The surface this nanobody covers combines helices, where basic side chains sit beside nonpolar ones, with an acidic stretch of strand and loop. It belongs to an Fe-S-cluster containing protein from Bacteroidota, and the sequence may represent just one domain.

Target: MPFNPEQHRQKALNQDKENKNFLERLKKRTPKDLDQKASEFHEESVETFNCLECANCCKSISPIVIDRDIDRIARHLKLRPSDLIDKYLRLDSDGDYVFQTSPCPFLMPDNYCMIYEVRPRACREYPHTDRKRFHQITPLTYRNTFICPIVLDVVEKLKQSYL

Starting nanobody: QVQLQESGGGLVQAGGSLRLSCTVSGRTDIVFYMGWFRQAAGKGREFVAAMDTLNGRTYHTDSVKGRFTISKDSAKNTMYLQMNSLKPEDTAVYYCAHALLANEILNPNLIDNWGQGTQVTVSS

Predicted structure:
Amino acid sequence: MPFNPEQHRQKALNQDKENKNFLERLKKRTPKDLDQKASEFHEESVETFNCLECANCCKSISPIVIDRDIDRIARHLKLRPSDLIDKYLRLDSDGDYVFQTSPCPFLMPDNYCMIYEVRPRACREYPHTDRKRFHQITPLTYRNTFICPIVLDVVEKLKQSYL
Amino acid sequence: QVQLQESGGGLVQAGGSLRLSCTVSGRTDIVFYMGWFRQAAGKGREFVAAMDTLNGRTYHTDSVKGRFTISKDSAKNTMYLQMNSLKPEDTAVYYCAHALLANEILNPNLIDNWGQGTQVTVSS
């Protein structure tokens, strides 16, 4: 069955107050083993959910593309960095490069990323549920529960683990 | 159940200023993006400006860039649109909106919850 973003959004909405409160508590009272548990649950969740069936983050998020990303991607595509910027990127209000369009211009119709091997650091690190100092990104994690089934699953597992 | 209430519209001479307000109530914890749209008589709604409520990143359509500034007061759950150097072509009903995702707040066709709007009229 293909991923349905509206069904996922409703699942997240049904839990949203509980998830927000839980994530706020993790920031205020950070368990010593939080990073380890989040990383373990992340690894379990990525085996369960198929990003090729989902691609919701590629369809809905505009990641920051840093200068090293630009250089690497331009080299891969055999473009000058200025040509990559002109064709695919724009500056946002903070002076950061982001993709010009959403869905991502490199997302293919079959949900493959045309630049997967050289994708931006933000895409490589997404959904950030295996990040060190997980407590520092709980507001971002809460938002990502509405987008990514891996994030929602990790948060569900963490809630059960610390009850 | 996010509820949005616009205010601050009115009649102003060209070159003047107005500040619109959008007060948010209800499920404010799911208001990740907020924005302003406008609808001139006989036209569709068009994007004006938006902001990410977490990091403060802002977005503006080209025709208002440098003249309109979007901001918020988190303590009051209120978003503002400061409109300076107003032109007759800025005359429209202004609506605020919210969304979970950045791509949604930039596209009026993806917004499913609109307030009643506030009229801005700029005379020459």

All structures here are computed, and each effect is a model's estimate rather than a measurement. Every variant is built on the reference, the best design so far, and its edits carry forward only if it beats that reference. Edits are always in the binder, and numbering runs sequentially along each chain, with no antibody scheme.

## Variant 1: positions 30 and 54

Q: Ile30 in CDR1 grazes the target's Asp16, Tyr142 and Phe146, while Leu54 in CDR2 rests on its Pro139 and Arg143. What should Ile30Phe with Leu54His do to binding?

A: They are expected to diminish it greatly. No reliable pose emerges, so new contacts are unknown. Phenylalanine may be too bulky, or histidine too polar.

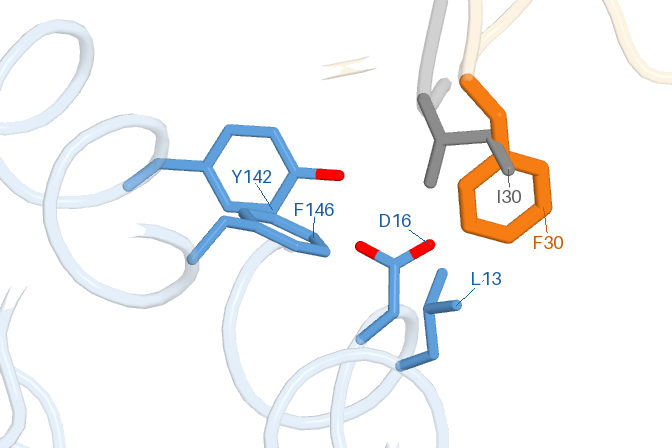
Ile30Phe near Leu13, Asp16, Tyr142 and Phe146, with the old side chain gray, the new one orange and target residues blue. Dashes in these pictures mark polar contacts in a single prediction; the text follows the consensus of the predictions, so the two can differ.

## Variant 2: positions 52 and 58

Q: In CDR2, Asp52 forms a salt bridge with target Arg143, and Thr58 makes a backbone hydrogen bond with target Ser93. How do Asp52Glu and Thr58Ile affect recognition?

A: Predicted recognition suffers badly, and the model cannot place the binder with confidence. The pair alone cannot tell us which edit is responsible.

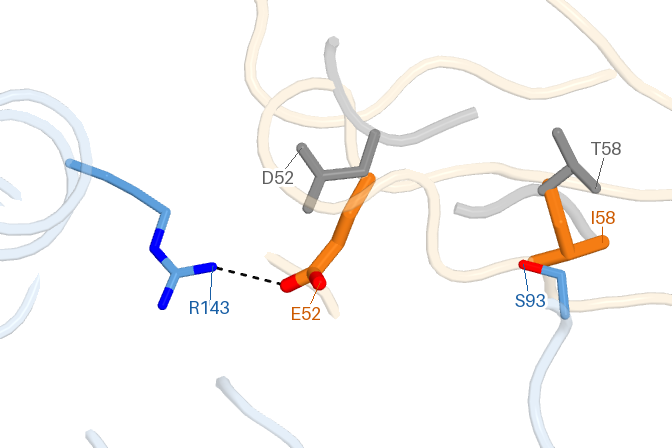
Thr58Ile and Asp52Glu with target Ser93 and Arg143.

## Variant 3: positions 58 and 101

Q: Thr58 bonds to target Ser93, and Leu101 in CDR3 lies against target Ser60 and Ile147. Might Thr58Gln with Leu101Asp bind more poorly?

A: Yes, poorer binding is expected. Gln58 keeps the backbone bond. Asp101 still touches Ser60 and pairs with target Arg9, but leaves Ile147, while binder Asn103 gains a hydrogen bond to target Ser102. The new polar contacts may not repay the lost nonpolar one.

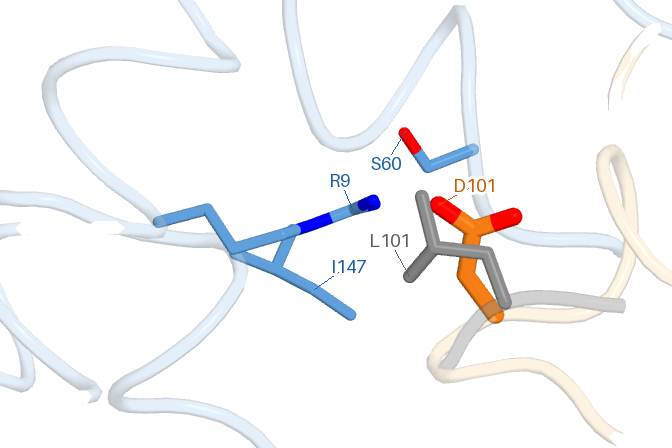
Leu101Asp with target Arg9, Ser60 and Ile147.

## Variant 4: positions 52 and 57

Q: Asp52 pairs with target Arg143. Arg57 in CDR2 leans on target Ile64 and forms salt bridges with Asp92, Asp94 and Asp96. What is the expected effect of Asp52Glu plus Arg57His?

A: Binding should fall sharply, and the pose is uncertain. Histidine, shorter and mostly neutral, probably serves the acidic patch poorly, though Asp52Glu could account for the loss.

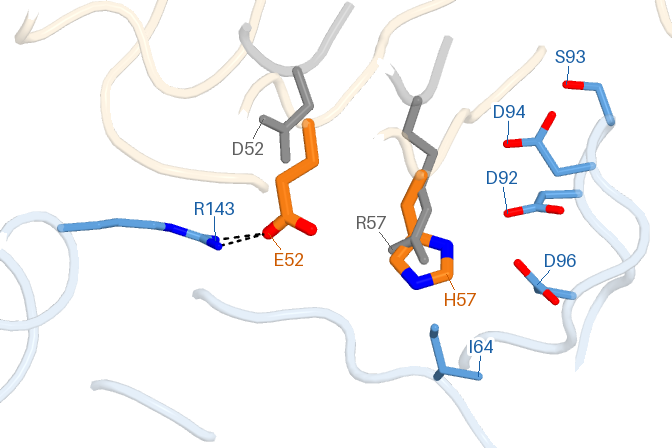
Arg57His and Asp52Glu with target Ile64, Asp92, Asp94, Asp96 and Arg143.

## Variant 5: position 58

Q: Thr58 holds target Ser93 through a backbone bond. How does Thr58Ile alone affect recognition?

A: Predicted recognition looks essentially the same, so the reference stays. Ile58 keeps the bond and nestles against Ser93, and binder Arg57 adds a hydrogen bond to the backbone of target Ser62. A backbone contact plausibly tolerates different side chains, which turns suspicion in variant 2 toward Asp52Glu.

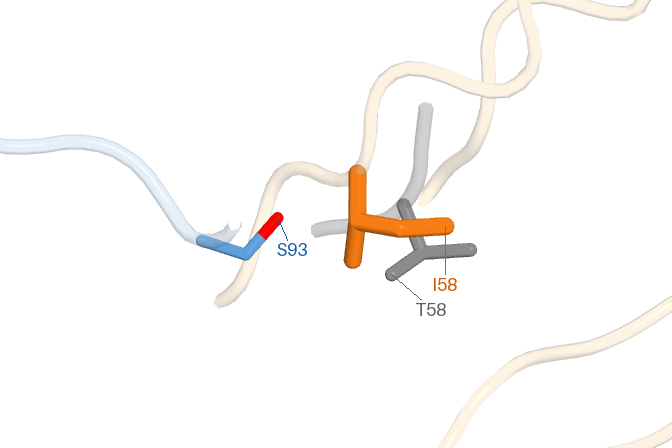
Thr58Ile beside target Ser93.

## Variant 6: position 32

Q: Phe32 in CDR1 sits against target Tyr142, Arg143 and Phe146, with a backbone hydrogen bond to Arg143. Might Phe32Val weaken binding?

A: Yes, far poorer binding is predicted, with no dependable pose. Valine is still hydrophobic, but probably too small to cover the helical surface that the ring spans.

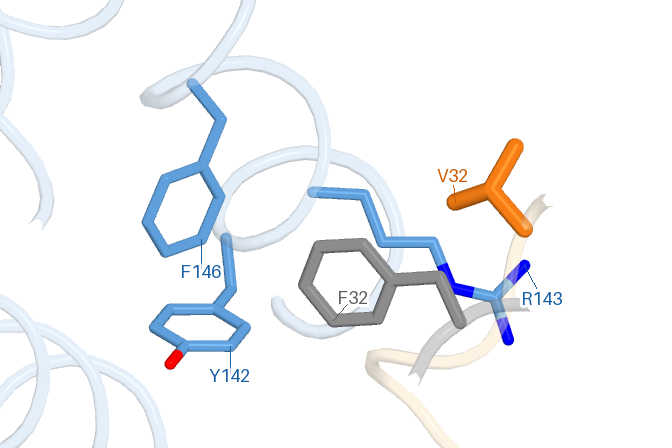
Phe32Val with target Tyr142, Arg143 and Phe146.

## Variant 7: positions 57 and 104

Q: Arg57 engages the target's acidic patch, and Glu104 in CDR3 forms a salt bridge with target Arg9. What should Arg57Tyr with Glu104Asp do?

A: They are expected to diminish binding severely, and no convincing complex forms in the model. Tyrosine removes a charge and aspartate shortens a reach, so either could disrupt ion pairing.

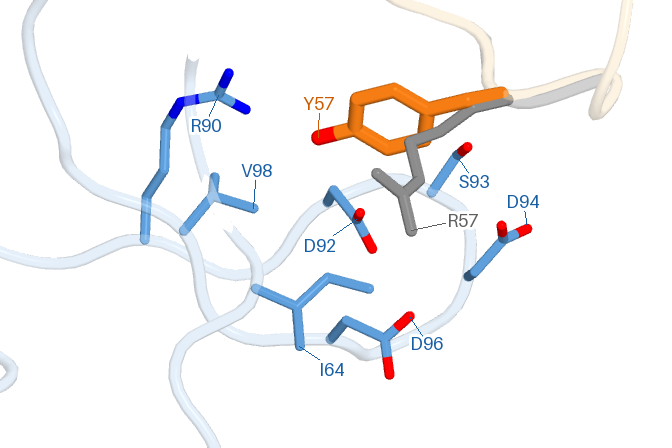
Arg57Tyr, laid onto the reference's pose, with target Ile64, Arg90, Asp92, Asp94 and Asp96.

## Variant 8: positions 29 and 30

Q: Asp29 in CDR1 touches target Lys20, hydrogen bonds to Tyr142 and sits near the like-charged Asp16. Ile30 only brushes the target. How do Asp29Tyr and Ile30Val affect recognition?

A: Recognition is predicted to suffer, and the placement is unreliable. Any relief from repulsion by Asp16 seems outweighed, perhaps by tyrosine's bulk or valine's shorter reach.

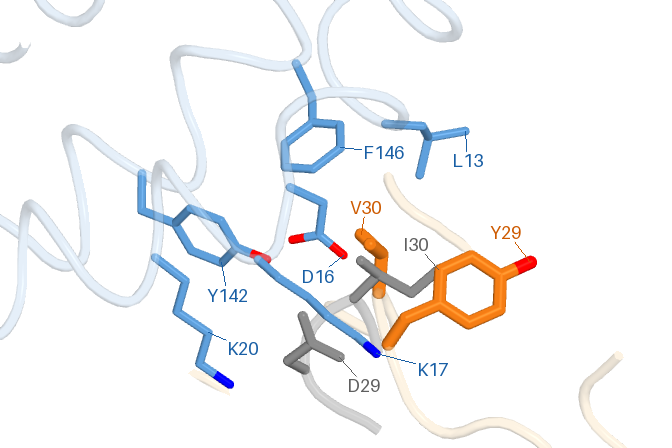
Ile30Val and Asp29Tyr with target Asp16, Lys20, Tyr142 and Phe146.

## Variant 9: position 104

Q: Glu104 pairs with target Arg9. Might Glu104Ser bind more poorly?

A: Yes, much poorer binding is expected, without a trustworthy pose. Serine has neither glutamate's charge nor its length, so the loss likely reflects the missing salt bridge.

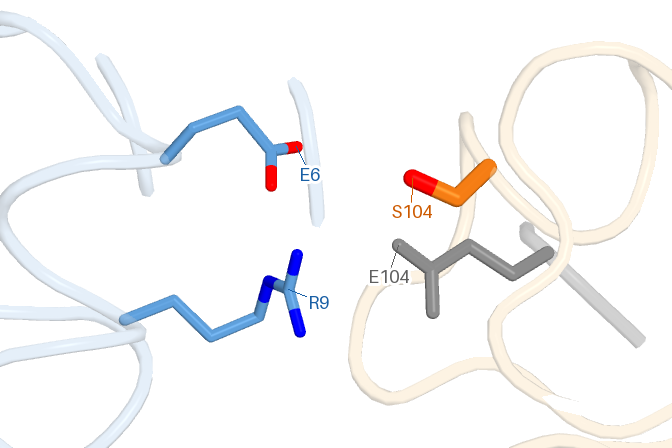
Glu104Ser near target Glu6 and Arg9.

## Variant 10: positions 54 and 101

Q: Leu54 rests on target Pro139 and Arg143, and Leu101 on target Ser60 and Ile147. What is the expected effect of Leu54Asp with Leu101Phe?

A: Binding should drop steeply, and the model settles on no clear arrangement. One edit puts charge on a nonpolar contact, and the other may crowd its site.

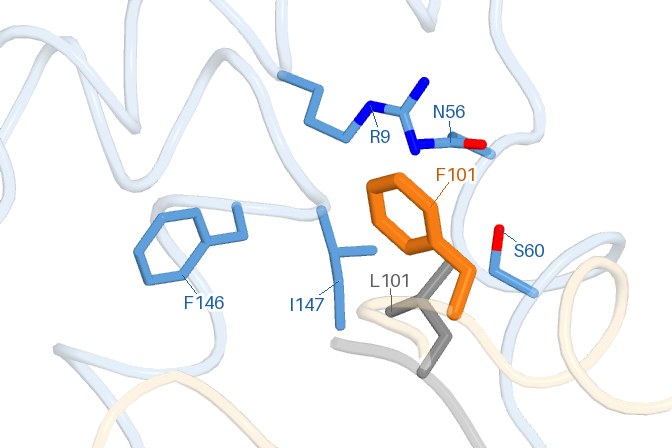
Leu101Phe with target Arg9, Ser60, Phe146 and Ile147.

## Variant 11: position 52

Q: Asp52 forms a salt bridge with target Arg143. How does Asp52Glu alone affect recognition?

A: Predicted recognition suffers greatly, leaving the pose unresolved. The charge is unchanged, so the extra methylene probably misplaces the carboxylate. This edit could by itself explain variants 2 and 4, which leaves the effect of Arg57His unknown.

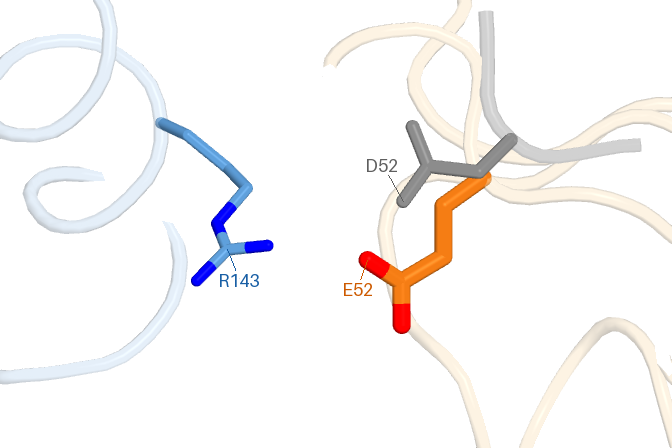
Asp52Glu beside target Arg143.

## Variant 12: position 54

Q: Leu54 lies on target Pro139 and Arg143. Might Leu54Asp alone weaken binding?

A: Yes, weaker binding is predicted, with no firm pose. An acid near arginine sounds attractive, but this spot appears to prefer nonpolar packing. The loss is milder than in variant 10, suggesting that Leu101Phe adds a cost there.

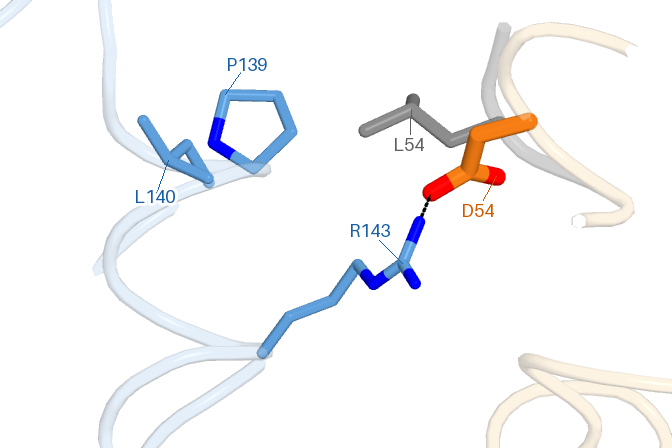
Leu54Asp with target Pro139, Leu140 and Arg143.

## Variant 13: positions 32 and 33

Q: Phe32 covers target Tyr142, Arg143 and Phe146, while its neighbour Tyr33 skims Arg143. What should Phe32Glu with Tyr33Gln do?

A: They are expected to diminish binding drastically, and the binder's position is in doubt. Losing the ring at 32 could suffice, as with valine, so this says little about Tyr33.

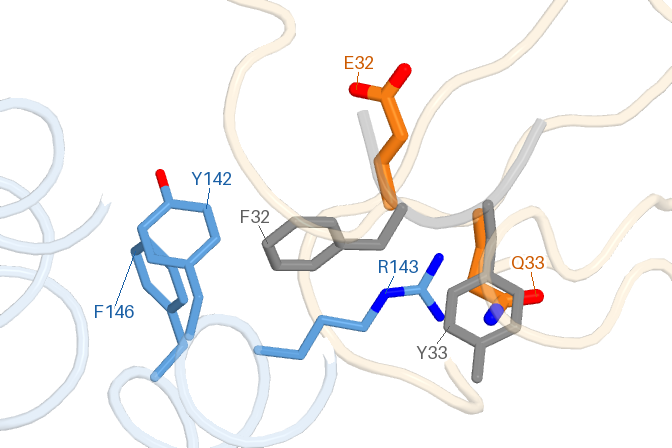
Phe32Glu and Tyr33Gln, laid onto the reference's pose, with target Tyr142, Arg143 and Phe146.

## Variant 14: positions 29 and 54

Q: Asp29 contacts target Lys20 and Tyr142, and Leu54 contacts target Pro139 and Arg143. How do Asp29Lys and Leu54Asp affect recognition?

A: Modelled recognition suffers heavily, with no credible pose. The drop exceeds that of Leu54Asp alone, so Lys29 probably hurts too, perhaps by facing the positive Lys20.

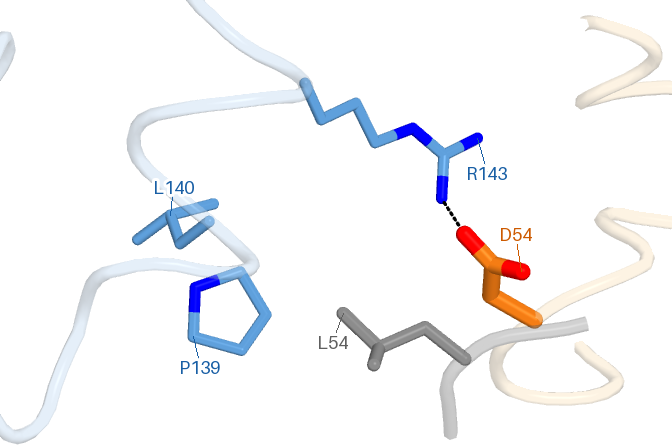
Leu54Asp near target Pro139, Leu140 and Arg143.

## Variant 15: position 100

Q: Leu100 in CDR3 presses against target Arg9 and Phe146. Might Leu100Gly bind more poorly?

A: Yes, far poorer binding is expected, and no reliable complex emerges. Glycine removes the side chain and loosens the backbone, so both packing and loop shape may suffer.

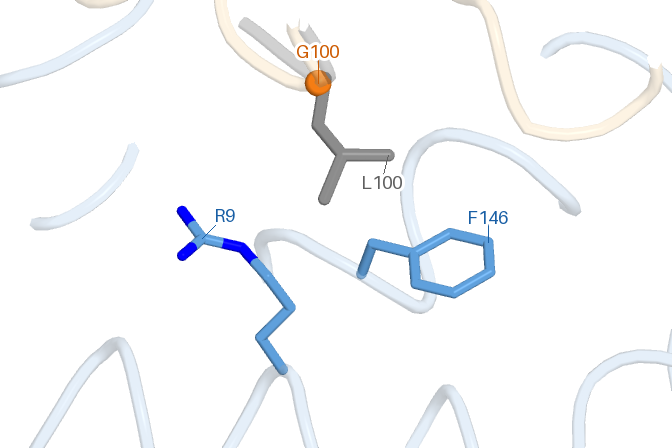
Leu100Gly with target Arg9 and Phe146.

## Variant 16: positions 53 and 101

Q: Thr53 in CDR2 hydrogen bonds to target Arg143, and Leu101 touches target Ser60 and Ile147. What is the expected effect of Thr53Trp with Leu101Phe?

A: Binding should weaken greatly, and the pose is unclear. Both edits introduce large rings, so crowding is plausible at either site.

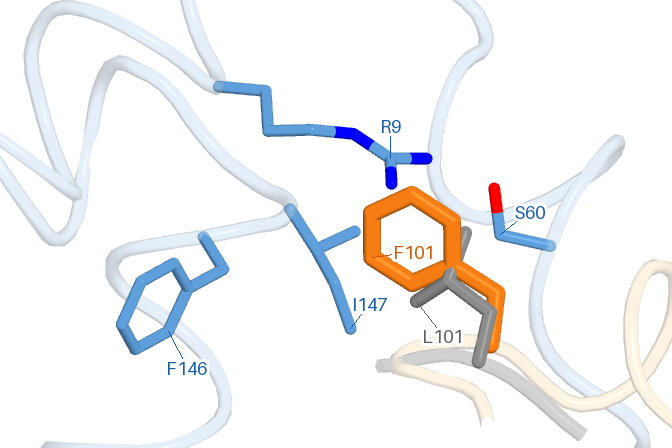
Leu101Phe among target Arg9, Ser60, Phe146 and Ile147.

## Variant 17: positions 58 and 101

Q: Thr58 bonds to target Ser93, and Leu101 meets target Ser60 and Ile147. How do Thr58Arg and Leu101Thr affect recognition?

A: Predicted recognition improves, and both edits enter the reference. Arg58 lightly touches target Asp92, Ser93 and Asp94, while Thr101 keeps leucine's partners. Elsewhere, binder Leu54 reaches target Leu140, Arg57 bonds to the Ser62 backbone, and framework His60 bonds to Ser93. Extra positive charge may suit the acidic patch, and threonine's hydroxyl and methyl may suit a mixed site, but neither edit can be credited alone.

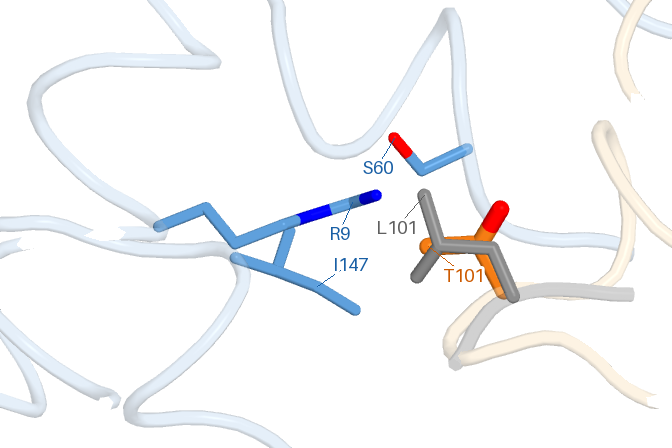
Leu101Thr with target Arg9, Ser60 and Ile147.

## Variant 18: position 30

Q: Ile30 makes only glancing contact with target Asp16, Tyr142 and Phe146. Might Ile30Leu bind more poorly than the updated reference?

A: No; it should bind better, and the edit is kept. Leu30 settles against Phe146, and binder Arg57 regains contact with target Ile64, although Asp29 loses its hydrogen bond to Tyr142. Leucine branches farther from the backbone than isoleucine, which probably helps it meet the ring without added bulk.

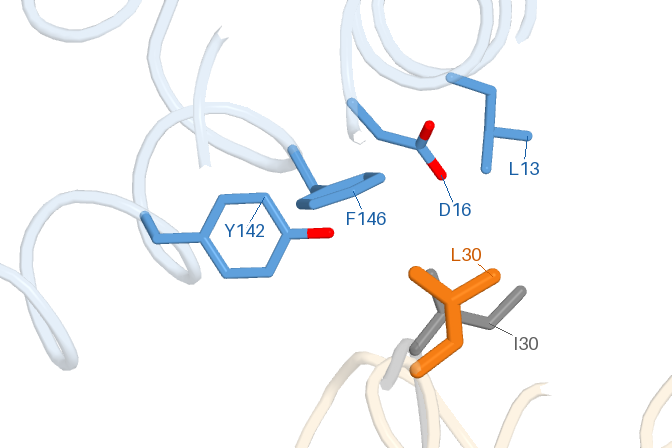
Ile30Leu with target Leu13, Asp16, Tyr142 and Phe146.

## The resulting design

The best design carries Ile30Leu, Thr58Arg and Leu101Thr. It is predicted to bind far better than the starting nanobody, though its modelled interface is only moderately confident.

Final nanobody: QVQLQESGGGLVQAGGSLRLSCTVSGRTDLVFYMGWFRQAAGKGREFVAAMDTLNGRRYHTDSVKGRFTISKDSAKNTMYLQMNSLKPEDTAVYYCAHALTANEILNPNLIDNWGQGTQVTVSS

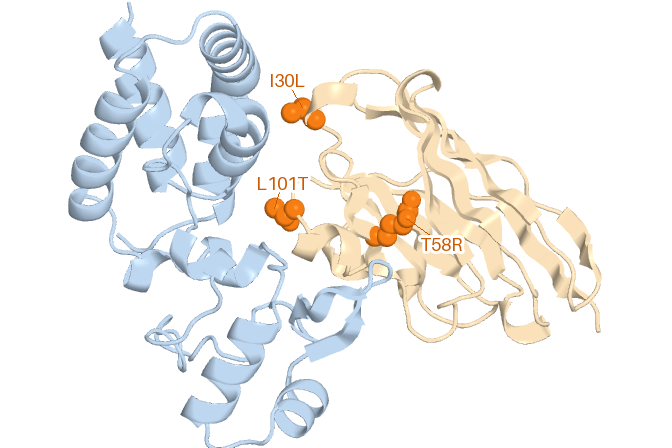
The whole final complex, with the target pale blue, the binder pale orange and the side chains that differ from the start as orange spheres.

## What this target wants

Around target Tyr142, Arg143 and Phe146, the predictions favor closely fitted side chains: an aromatic ring at binder position 32, leucines at 30 and 54, and aspartate at 52. Thr53 adds a hydrogen bond to Arg143, though it is never tested alone.

At target Arg9, they favor a long acid, Glu104, with Leu100 packed alongside. Position 101 does best with a compact, uncharged threonine against target Ser60 and Ile147, and binder Ala102 and Asn103 make backbone bonds with Ser60 in the final model.

The acidic patch appears to welcome positive charge. In the final model, binder Arg57 pairs with target Asp92 and Arg58 with Asp94, although the evidence for both arginines comes from paired edits.

The predictions argue against lengthening Asp52, shrinking Phe32 or Leu100, swapping Glu104 for serine and placing an acid at 54. Less directly, they discourage lysine at 29 and phenylalanine at 101. Shape seems to matter as much as charge here, since even a conservative swap can move predicted binding in either direction.